The starting design is a nanobody against bacterial arsenate reductase ArsC.

Target: MPGAPRVLFVCVENSCRSQLAEAFAIIHGDSMIEAKSAGSQPAGAINPKAAESMRELGYDLRSHRSKPLSSVLDTDYDIVVSMGCGDDLAAIRTEEVVTWDIPDPKQMNIDDFREVRDLIESQVKSLIAELSRGEEIED

Starting design: DVQLQASGGGSVQAGGSLRLSCVASQNISRFFSMGWYRQVPGSQRERVALIAKRFTEYAGSVEGRFTISRDNAKNSIYLQMNNLKPEDSAVYYCRANSLRPYWGQGTQVTVSS

Computed backbone of the complex, before any changes:
Amino acid sequence: MPGAPRVLFVCVENSCRSQLAEAFAIIHGDSMIEAKSAGSQPAGAINPKAAESMRELGYDLRSHRSKPLSSVLDTDYDIVVSMGCGDDLAAIRTEEVVTWDIPDPKQMNIDDFREVRDLIESQVKSLIAELSRGEEIED
Amino acid sequence: DVQLQASGGGSVQAGGSLRLSCVASQNISRFFSMGWYRQVPGSQRERVALIAKRFTEYAGSVEGRFTISRDNAKNSIYLQMNNLKPEDSAVYYCRANSLRPYWGQGTQVTVSS
């Protein structure tokens, strides 16, 4: 069979929400999924609170990059997850597009930022469970 | 299989208020987030308000005038809309977010000058 399902996480800047989602997909997905992220208007840098909040979990976001959508067009995706309003995803080849409405944590203090991080982790774990065809019960 | 029933739309003069309700067929604590969206013919749906745990987020055009709230005991979310303007006229939809979204049927809000 072909390799693991391919997932793309997209937000506007690719500095926060989509980077957190990609990181959690790497942490929890192991060999079960391939994950990337990109931005429709990439910031060019990782949000410092995102980097700090993930360092607390033992994950180094400094290895990640804020990237444009053009950098991820060479792959066919099984699912694209949009985490921002108004993204134009027409150039992305994918079987399915879903939208996760998640509060923008960019202006939140670090404690509130951690809460949004944890929401994203929970949703990514649910996605991985569905893609692996486990018998997990939905929340 | 989740059903969402939106209600509370109607006609009101500018400056007036309306309260929209959305009742879910399942426990709403199961959803990652819930929200209200609106659509004017010929345009894409616009997110108006979002609630996730204790966090709320509003479109700039409605901030200070609209309030989203949640009542887990009644499996419901609400949108209190105050100081309504003609540009708030639209079909309003509730949405529940899990791995994939669930949409309610629309309820029409019409604000006349």

Residues are numbered sequentially along each chain, not by an antibody scheme. The nanobody's CDR3 runs along the target strand containing T99 and W100, while CDR2 covers the following loop and the helix bearing D112, E115 and L119. Between them, the binder's S33, Y37, R47 and R95 converge on the target's D101. Every structure and outcome here comes from computation, with no experiment behind it.

## Variant 1

What happens with R30N, S33V, F55D and R95K together? The binder's R30 has no steady contact, S33 hydrogen-bonds to the backbone of target D101, and F55 packs on M108, D112, E115 and V116. Binder R95 pairs with D101 and bonds to the T99 backbone.

Result: The set is predicted to be strongly deleterious, and no reliable pose emerges. An aspartate facing two target acids is one plausible cause among four.

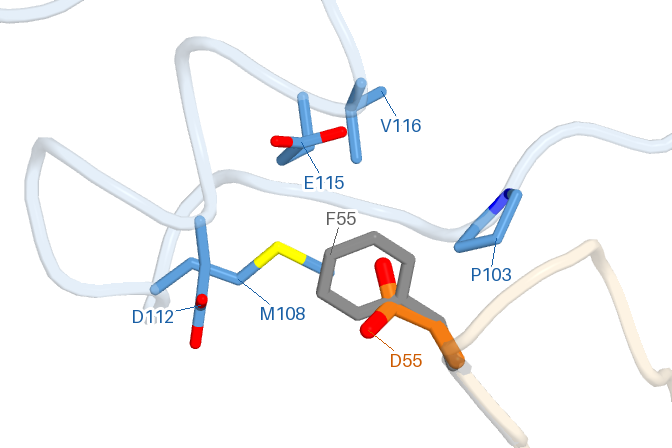
F55D laid onto the earlier pose near target M108, D112, E115 and V116, with the old side chain gray, the new one orange and target residues blue. These views use one predicted model apiece and draw its polar contacts as dashes; the discussion ignores those that don't recur across predictions.

## Variant 2

How do F32S, L50D, N97T and L99Y fare? In the binder, F32 rests on target I102, L119 and Q123, L50 covers D101 through P103, and N97 grazes T99 and D101. Binder L99 packs on L127 and E130, and its backbone bonds to W100.

Result: The variant is predicted to bind far more weakly and cannot be placed with confidence. Two hydrophobic side chains become polar, and D50 may repel the target's D101.

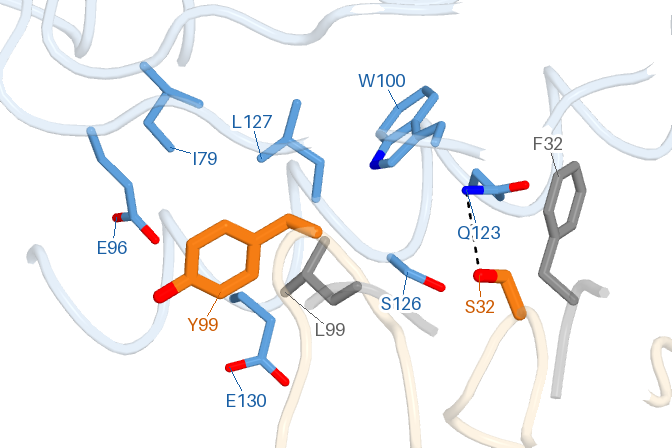
L99Y and F32S, with target W100, Q123, L127 and E130.

## Variant 3

What about L50I, A52G, F55N and N97D? The binder's L50 and A52 share target P103, F55 lies against the helix, and N97 skims the strand.

Result: By the model, binding is much less likely, with no settled pose. Shrinking positions 52 and 55 may remove needed packing, though neither is tested alone.

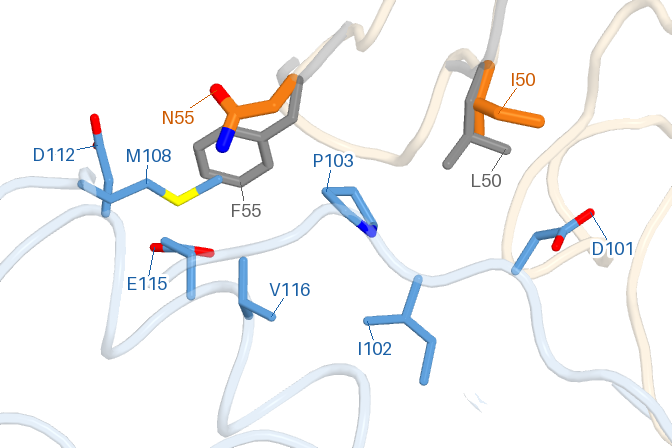
F55N and L50I laid onto the earlier pose, with target D101, P103, M108 and V116.

## Variant 4

What does N97Y do alone? The binder's asparagine only brushes target T99 and D101.

Result: This substitution is predicted to be highly deleterious, leaving the docking uncertain. A lightly touching residue can still matter, perhaps because the space beside the strand cannot take a ring.

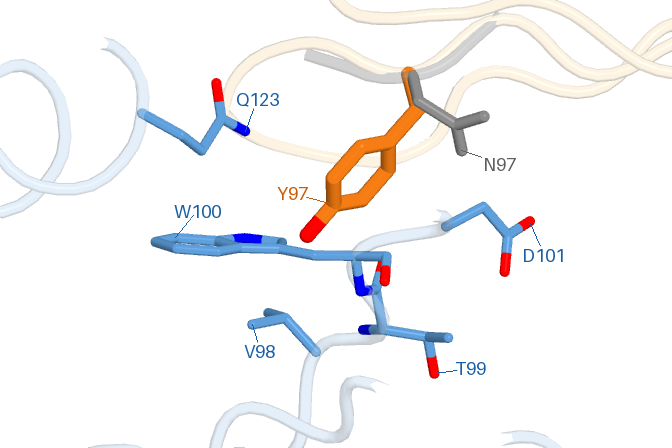
N97Y laid onto the earlier pose, with target T99, W100 and D101.

## Variant 5

How does L99E affect the binder? Its leucine packs on target L127 and E130, with a backbone bond to W100.

Result: Predicted binding is far weaker, and the model finds no convincing arrangement. Glutamate probably fits badly twice over, putting charge against the nonpolar L127 and beside the acidic E130.

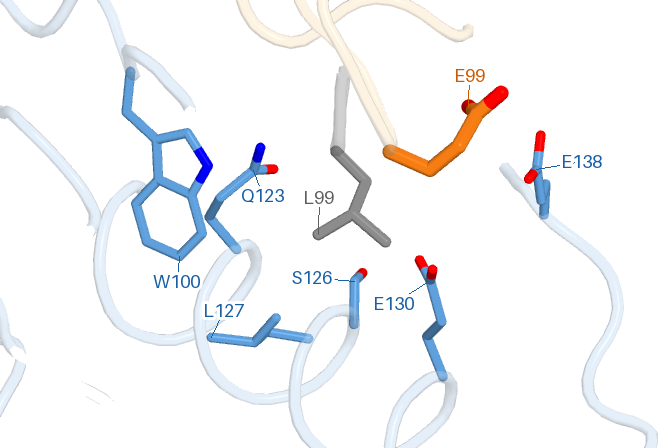
L99E laid onto the earlier pose, with target W100, L127 and E130.

## Variant 6

What follows from F32L and L50I? The binder's F32 touches target I102, L119 and Q123, while L50 touches D101 through P103.

Result: The pair is much less likely to bind, by the model, and has no dependable pose. Both positions stay hydrophobic, so shape may be the issue at either one.

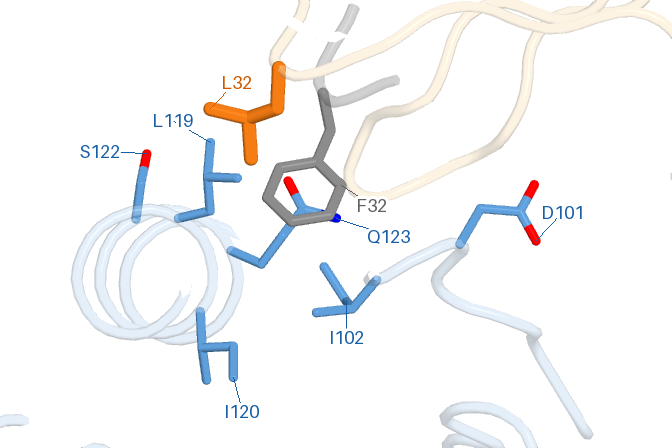
F32L, with target I102, L119 and Q123.

## Variant 7

What if four binder side chains grow, through L50Y, F55W, N97R and L99F? The original residues meet the target's D101 loop, the helix around E115, the strand at T99, and L127, respectively.

Result: The combination is predicted to be severely deleterious, with no clear placement. Crowding is plausible, but no single substitution can be blamed.

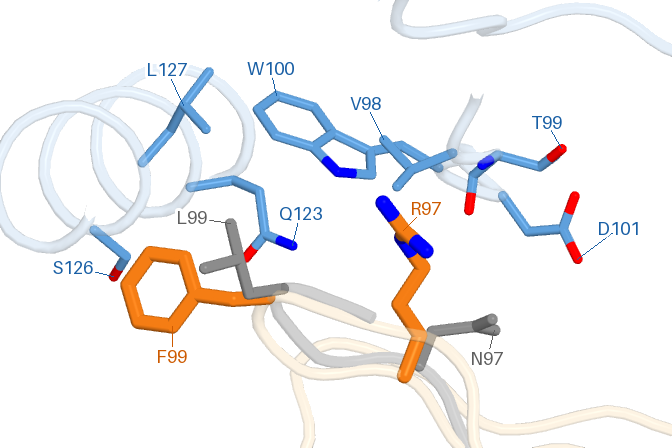
L99F and N97R laid onto the earlier pose, with target T99, W100, D101 and L127.

## Variant 8

And F32L with L99S? The binder's F32 lies on target I102, L119 and Q123, and L99 on L127 and E130.

Result: Much weaker binding is predicted, and the pose is unresolved. Serine would leave L127 largely uncovered, though F32L may also contribute.

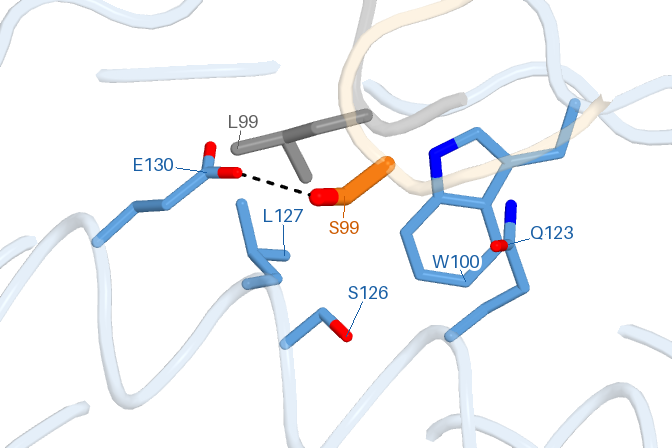
L99S, with target W100, L127 and E130.

## Variant 9

What is the effect of S33Y? The binder's serine hydrogen-bonds to the backbone of target D101.

Result: The model makes binding far less likely and offers no trustworthy complex. Tyrosine also has a hydroxyl, but probably holds it too far out, on a ring too large for this spot.

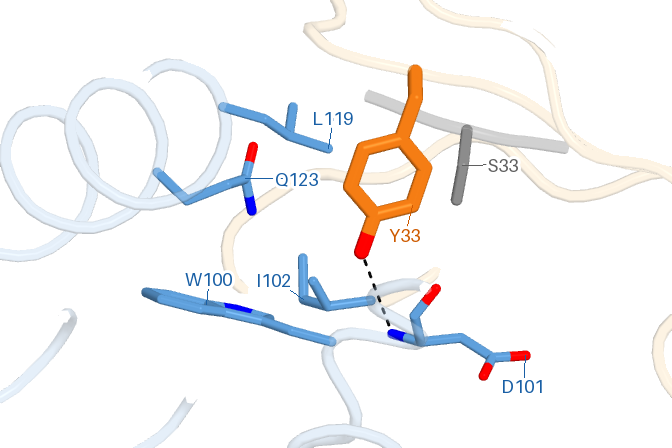
S33Y, with target W100, D101 and I102.

## Variant 10

Where do F32M, R54Y, N97H and S98H lead? The binder's F32 packs around target L119, R54 forms salt bridges with D112 and E115, N97 grazes the strand, and the S98 backbone bonds to Q123.

Result: Together they are predicted to be strongly deleterious, and no firm pose is found. Losing the charge at 54 or placing a ring at 97 could be responsible.

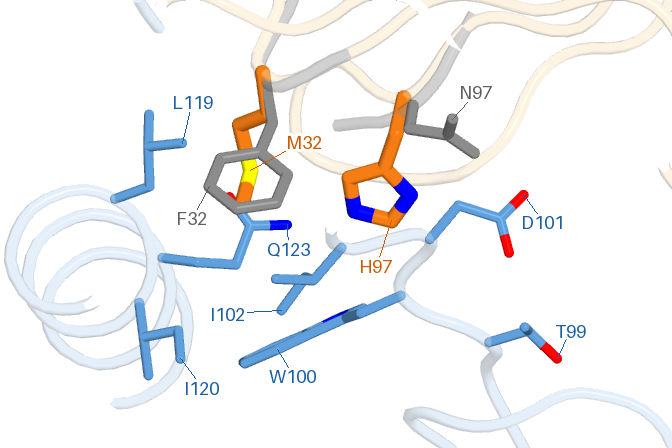
F32M and N97H laid onto the earlier pose, with target T99, D101, I102 and L119.

## Variant 11

What comes of A52V and R54K? The binder's A52 packs on target P103, and R54 pairs with D112 and E115.

Result: The variant is predicted to bind more tightly and becomes the best design so far. V52 stays on P103, while K54 keeps the salt bridges and also packs on E115. Binder N97 gains a bond to the target's T99 backbone, S33 shifts its bond from the backbone of D101 to the side chain, and L50 loses I102 and P103. Slightly fuller packing with the charge preserved may explain the gain, which belongs to the pair.

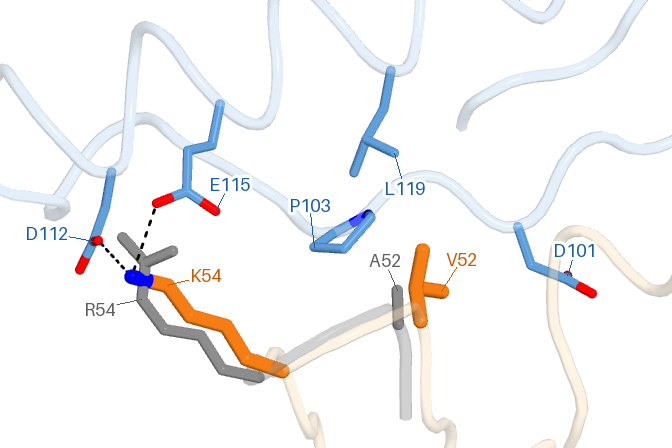
R54K and A52V, with target P103, D112 and E115.

## Variant 12

With V52 and K54 carried forward, how do F32N and P101K perform? The binder's F32 packs on target I102, L119 and Q123, while its P101 has no steady contact.

Result: Predicted binding is weaker than for the best design so far. N32 only grazes target Q123, and K101 only grazes T99. Hydrogen bonds from binder Y37, R95 and S98 disappear, suggesting that the interface loosens beyond the substituted sites.

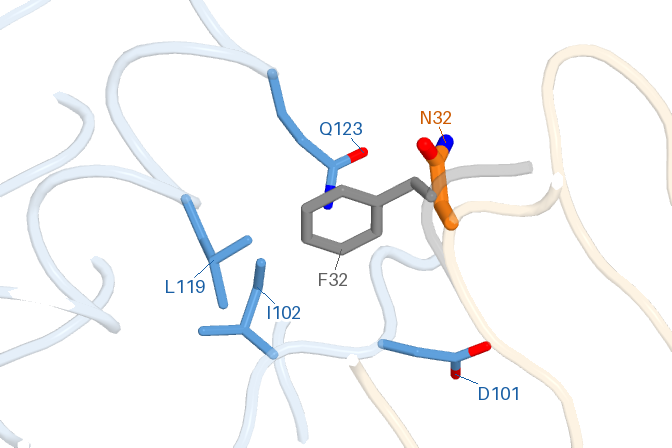
F32N, with target I102, L119 and Q123.

## Variant 13

What does S98W bring? The binder's serine bonds to target Q123 through its backbone.

Result: The substitution is predicted to be deleterious. W98 keeps that bond but its ring finds no partner, and binder Y37 loses its bond to target D101. In this setting, the added bulk appears to buy nothing.

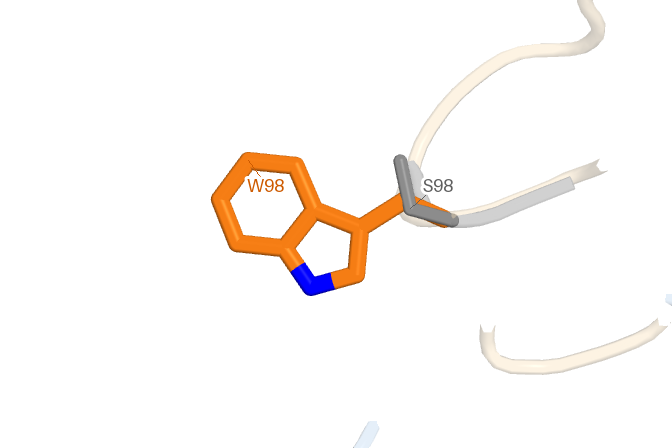
S98W, with no target residue close enough to be drawn.

## Variant 14

How does K53F compare? The binder's lysine packs on target L119.

Result: By the model, this variant is less likely to bind. F53 leaves L119 and only brushes E115. Lysine's flexible chain may reach a surface that a rigid ring cannot.

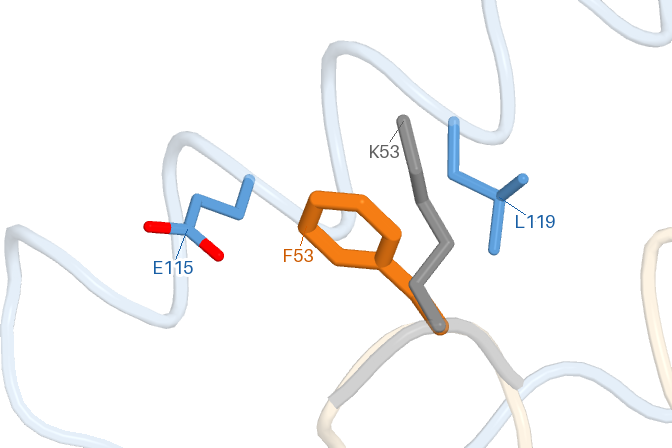
K53F, with target E115 and L119.

## Variant 15

What does L50Y do by itself? In the best design so far, the binder's L50 packs only on target D101.

Result: It is predicted to be beneficial and is carried forward. Y50 packs on D101 and P103 and hydrogen-bonds to the I102 backbone, while binder V52 gains contact with D101 and L119. The ring probably fills space along the loop and delivers its hydroxyl to the backbone. Variant 7 contained the same substitution, so a poor combination need not condemn each of its parts.

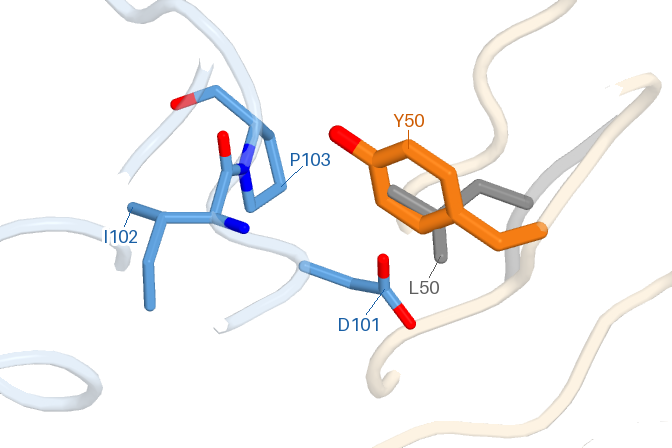
L50Y, with target D101, I102 and P103.

## Variant 16

What happens on adding F32Y, K53R, F55V and N97D? The binder's F32 and K53 both touch target L119, F55 spreads from P103 and M108 across the helix, and N97 bonds to the T99 backbone.

Result: The variant is predicted to bind far more weakly, with no credible pose. Valine could cover little of the F55 patch, and D97 would sit near the acidic D101, but the causes cannot be separated.

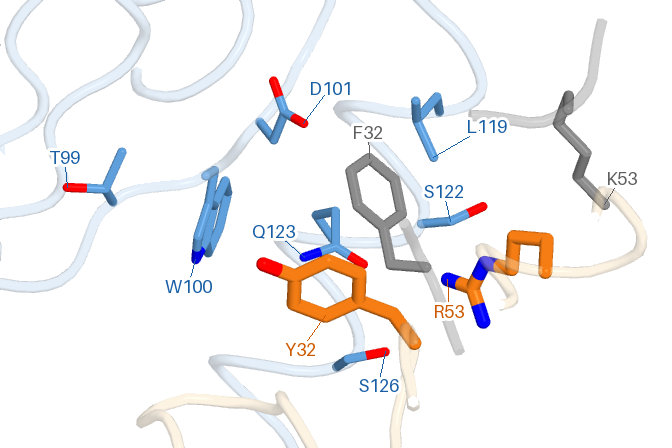
F32Y and K53R, with target D101, L119 and Q123.

## Variant 17

What about S29P, Y50L, S98W and P101S? The binder's S29 and P101 have no steady contacts. Y50 packs on target D101 and P103 and bonds to I102, and the S98 backbone bonds to Q123.

Result: Tighter binding is predicted, making this the best design so far. W98 now packs on target L119, S122, Q123 and S126, keeps its backbone bond and adds a hydrogen bond to S126. L50 retains the packing without the I102 bond, P29 stays clear of the target, and S101 grazes T99. Binder S33 and N97 gain bonds to the target's D101 backbone, while F32 loses its contacts.

Tryptophan seems to take over part of the surface that F32 covered. Since S98W alone was predicted to be deleterious, its fit probably depends on the accompanying changes, and no one substitution earns the credit.

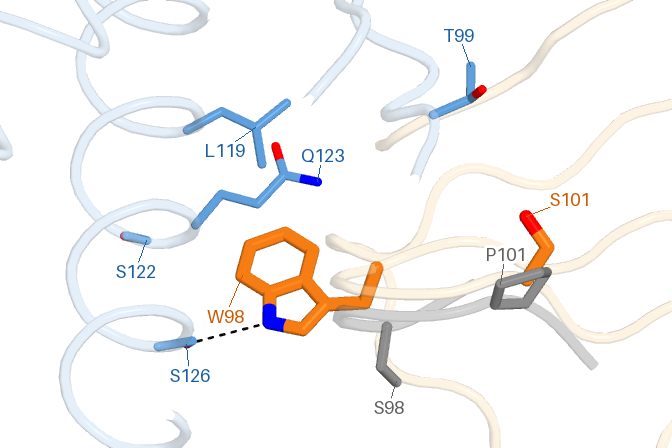
S98W and P101S, with target T99, L119, S122, Q123 and S126.

## What the predictions favor

Variant 17 is the best overall, with a confidently modelled interface and much tighter predicted binding than the start. It carries S29P, A52V, R54K, S98W and P101S, with leucine restored at 50.

Final design: DVQLQASGGGSVQAGGSLRLSCVASQNIPRFFSMGWYRQVPGSQRERVALIVKKFTEYAGSVEGRFTISRDNAKNSIYLQMNNLKPEDSAVYYCRANWLRSYWGQGTQVTVSS

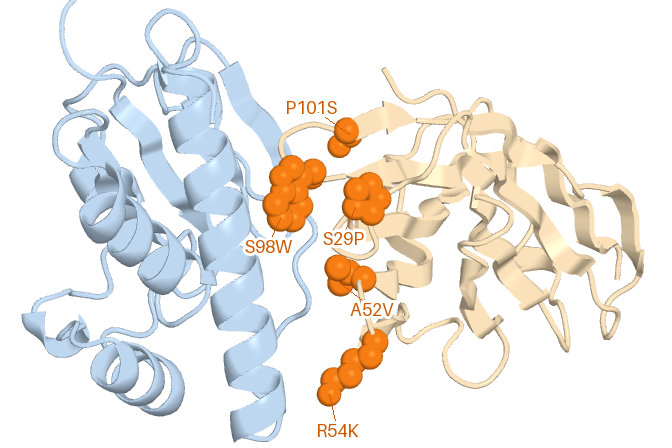
The final complex, with the target pale blue, the binder pale orange and side chains that differ from the start as orange spheres.

The predictions favor a binder that surrounds the target's D101 with hydrogen-bond donors and positive charge, through S33, Y37, R47 and R95. Small polar S33 and N97 suit the nearby target backbone. Binder K54 complements target D112 and E115, and R100 complements E96 and E130.

Nonpolar packing carries the rest: binder leucine or tyrosine at 50 and valine at 52 against target P103, F55 over M108 and V116, and L99 against L127. The target surface around L119 and Q123 takes an aromatic ring, from F32 or, in the right setting, W98.

The predictions argue against tyrosine at binder positions 33 or 97, phenylalanine at 53 and glutamate at 99. Replacing F32 or F55, or adding acids near the target's own, also looks risky, although that evidence comes mostly from combined substitutions.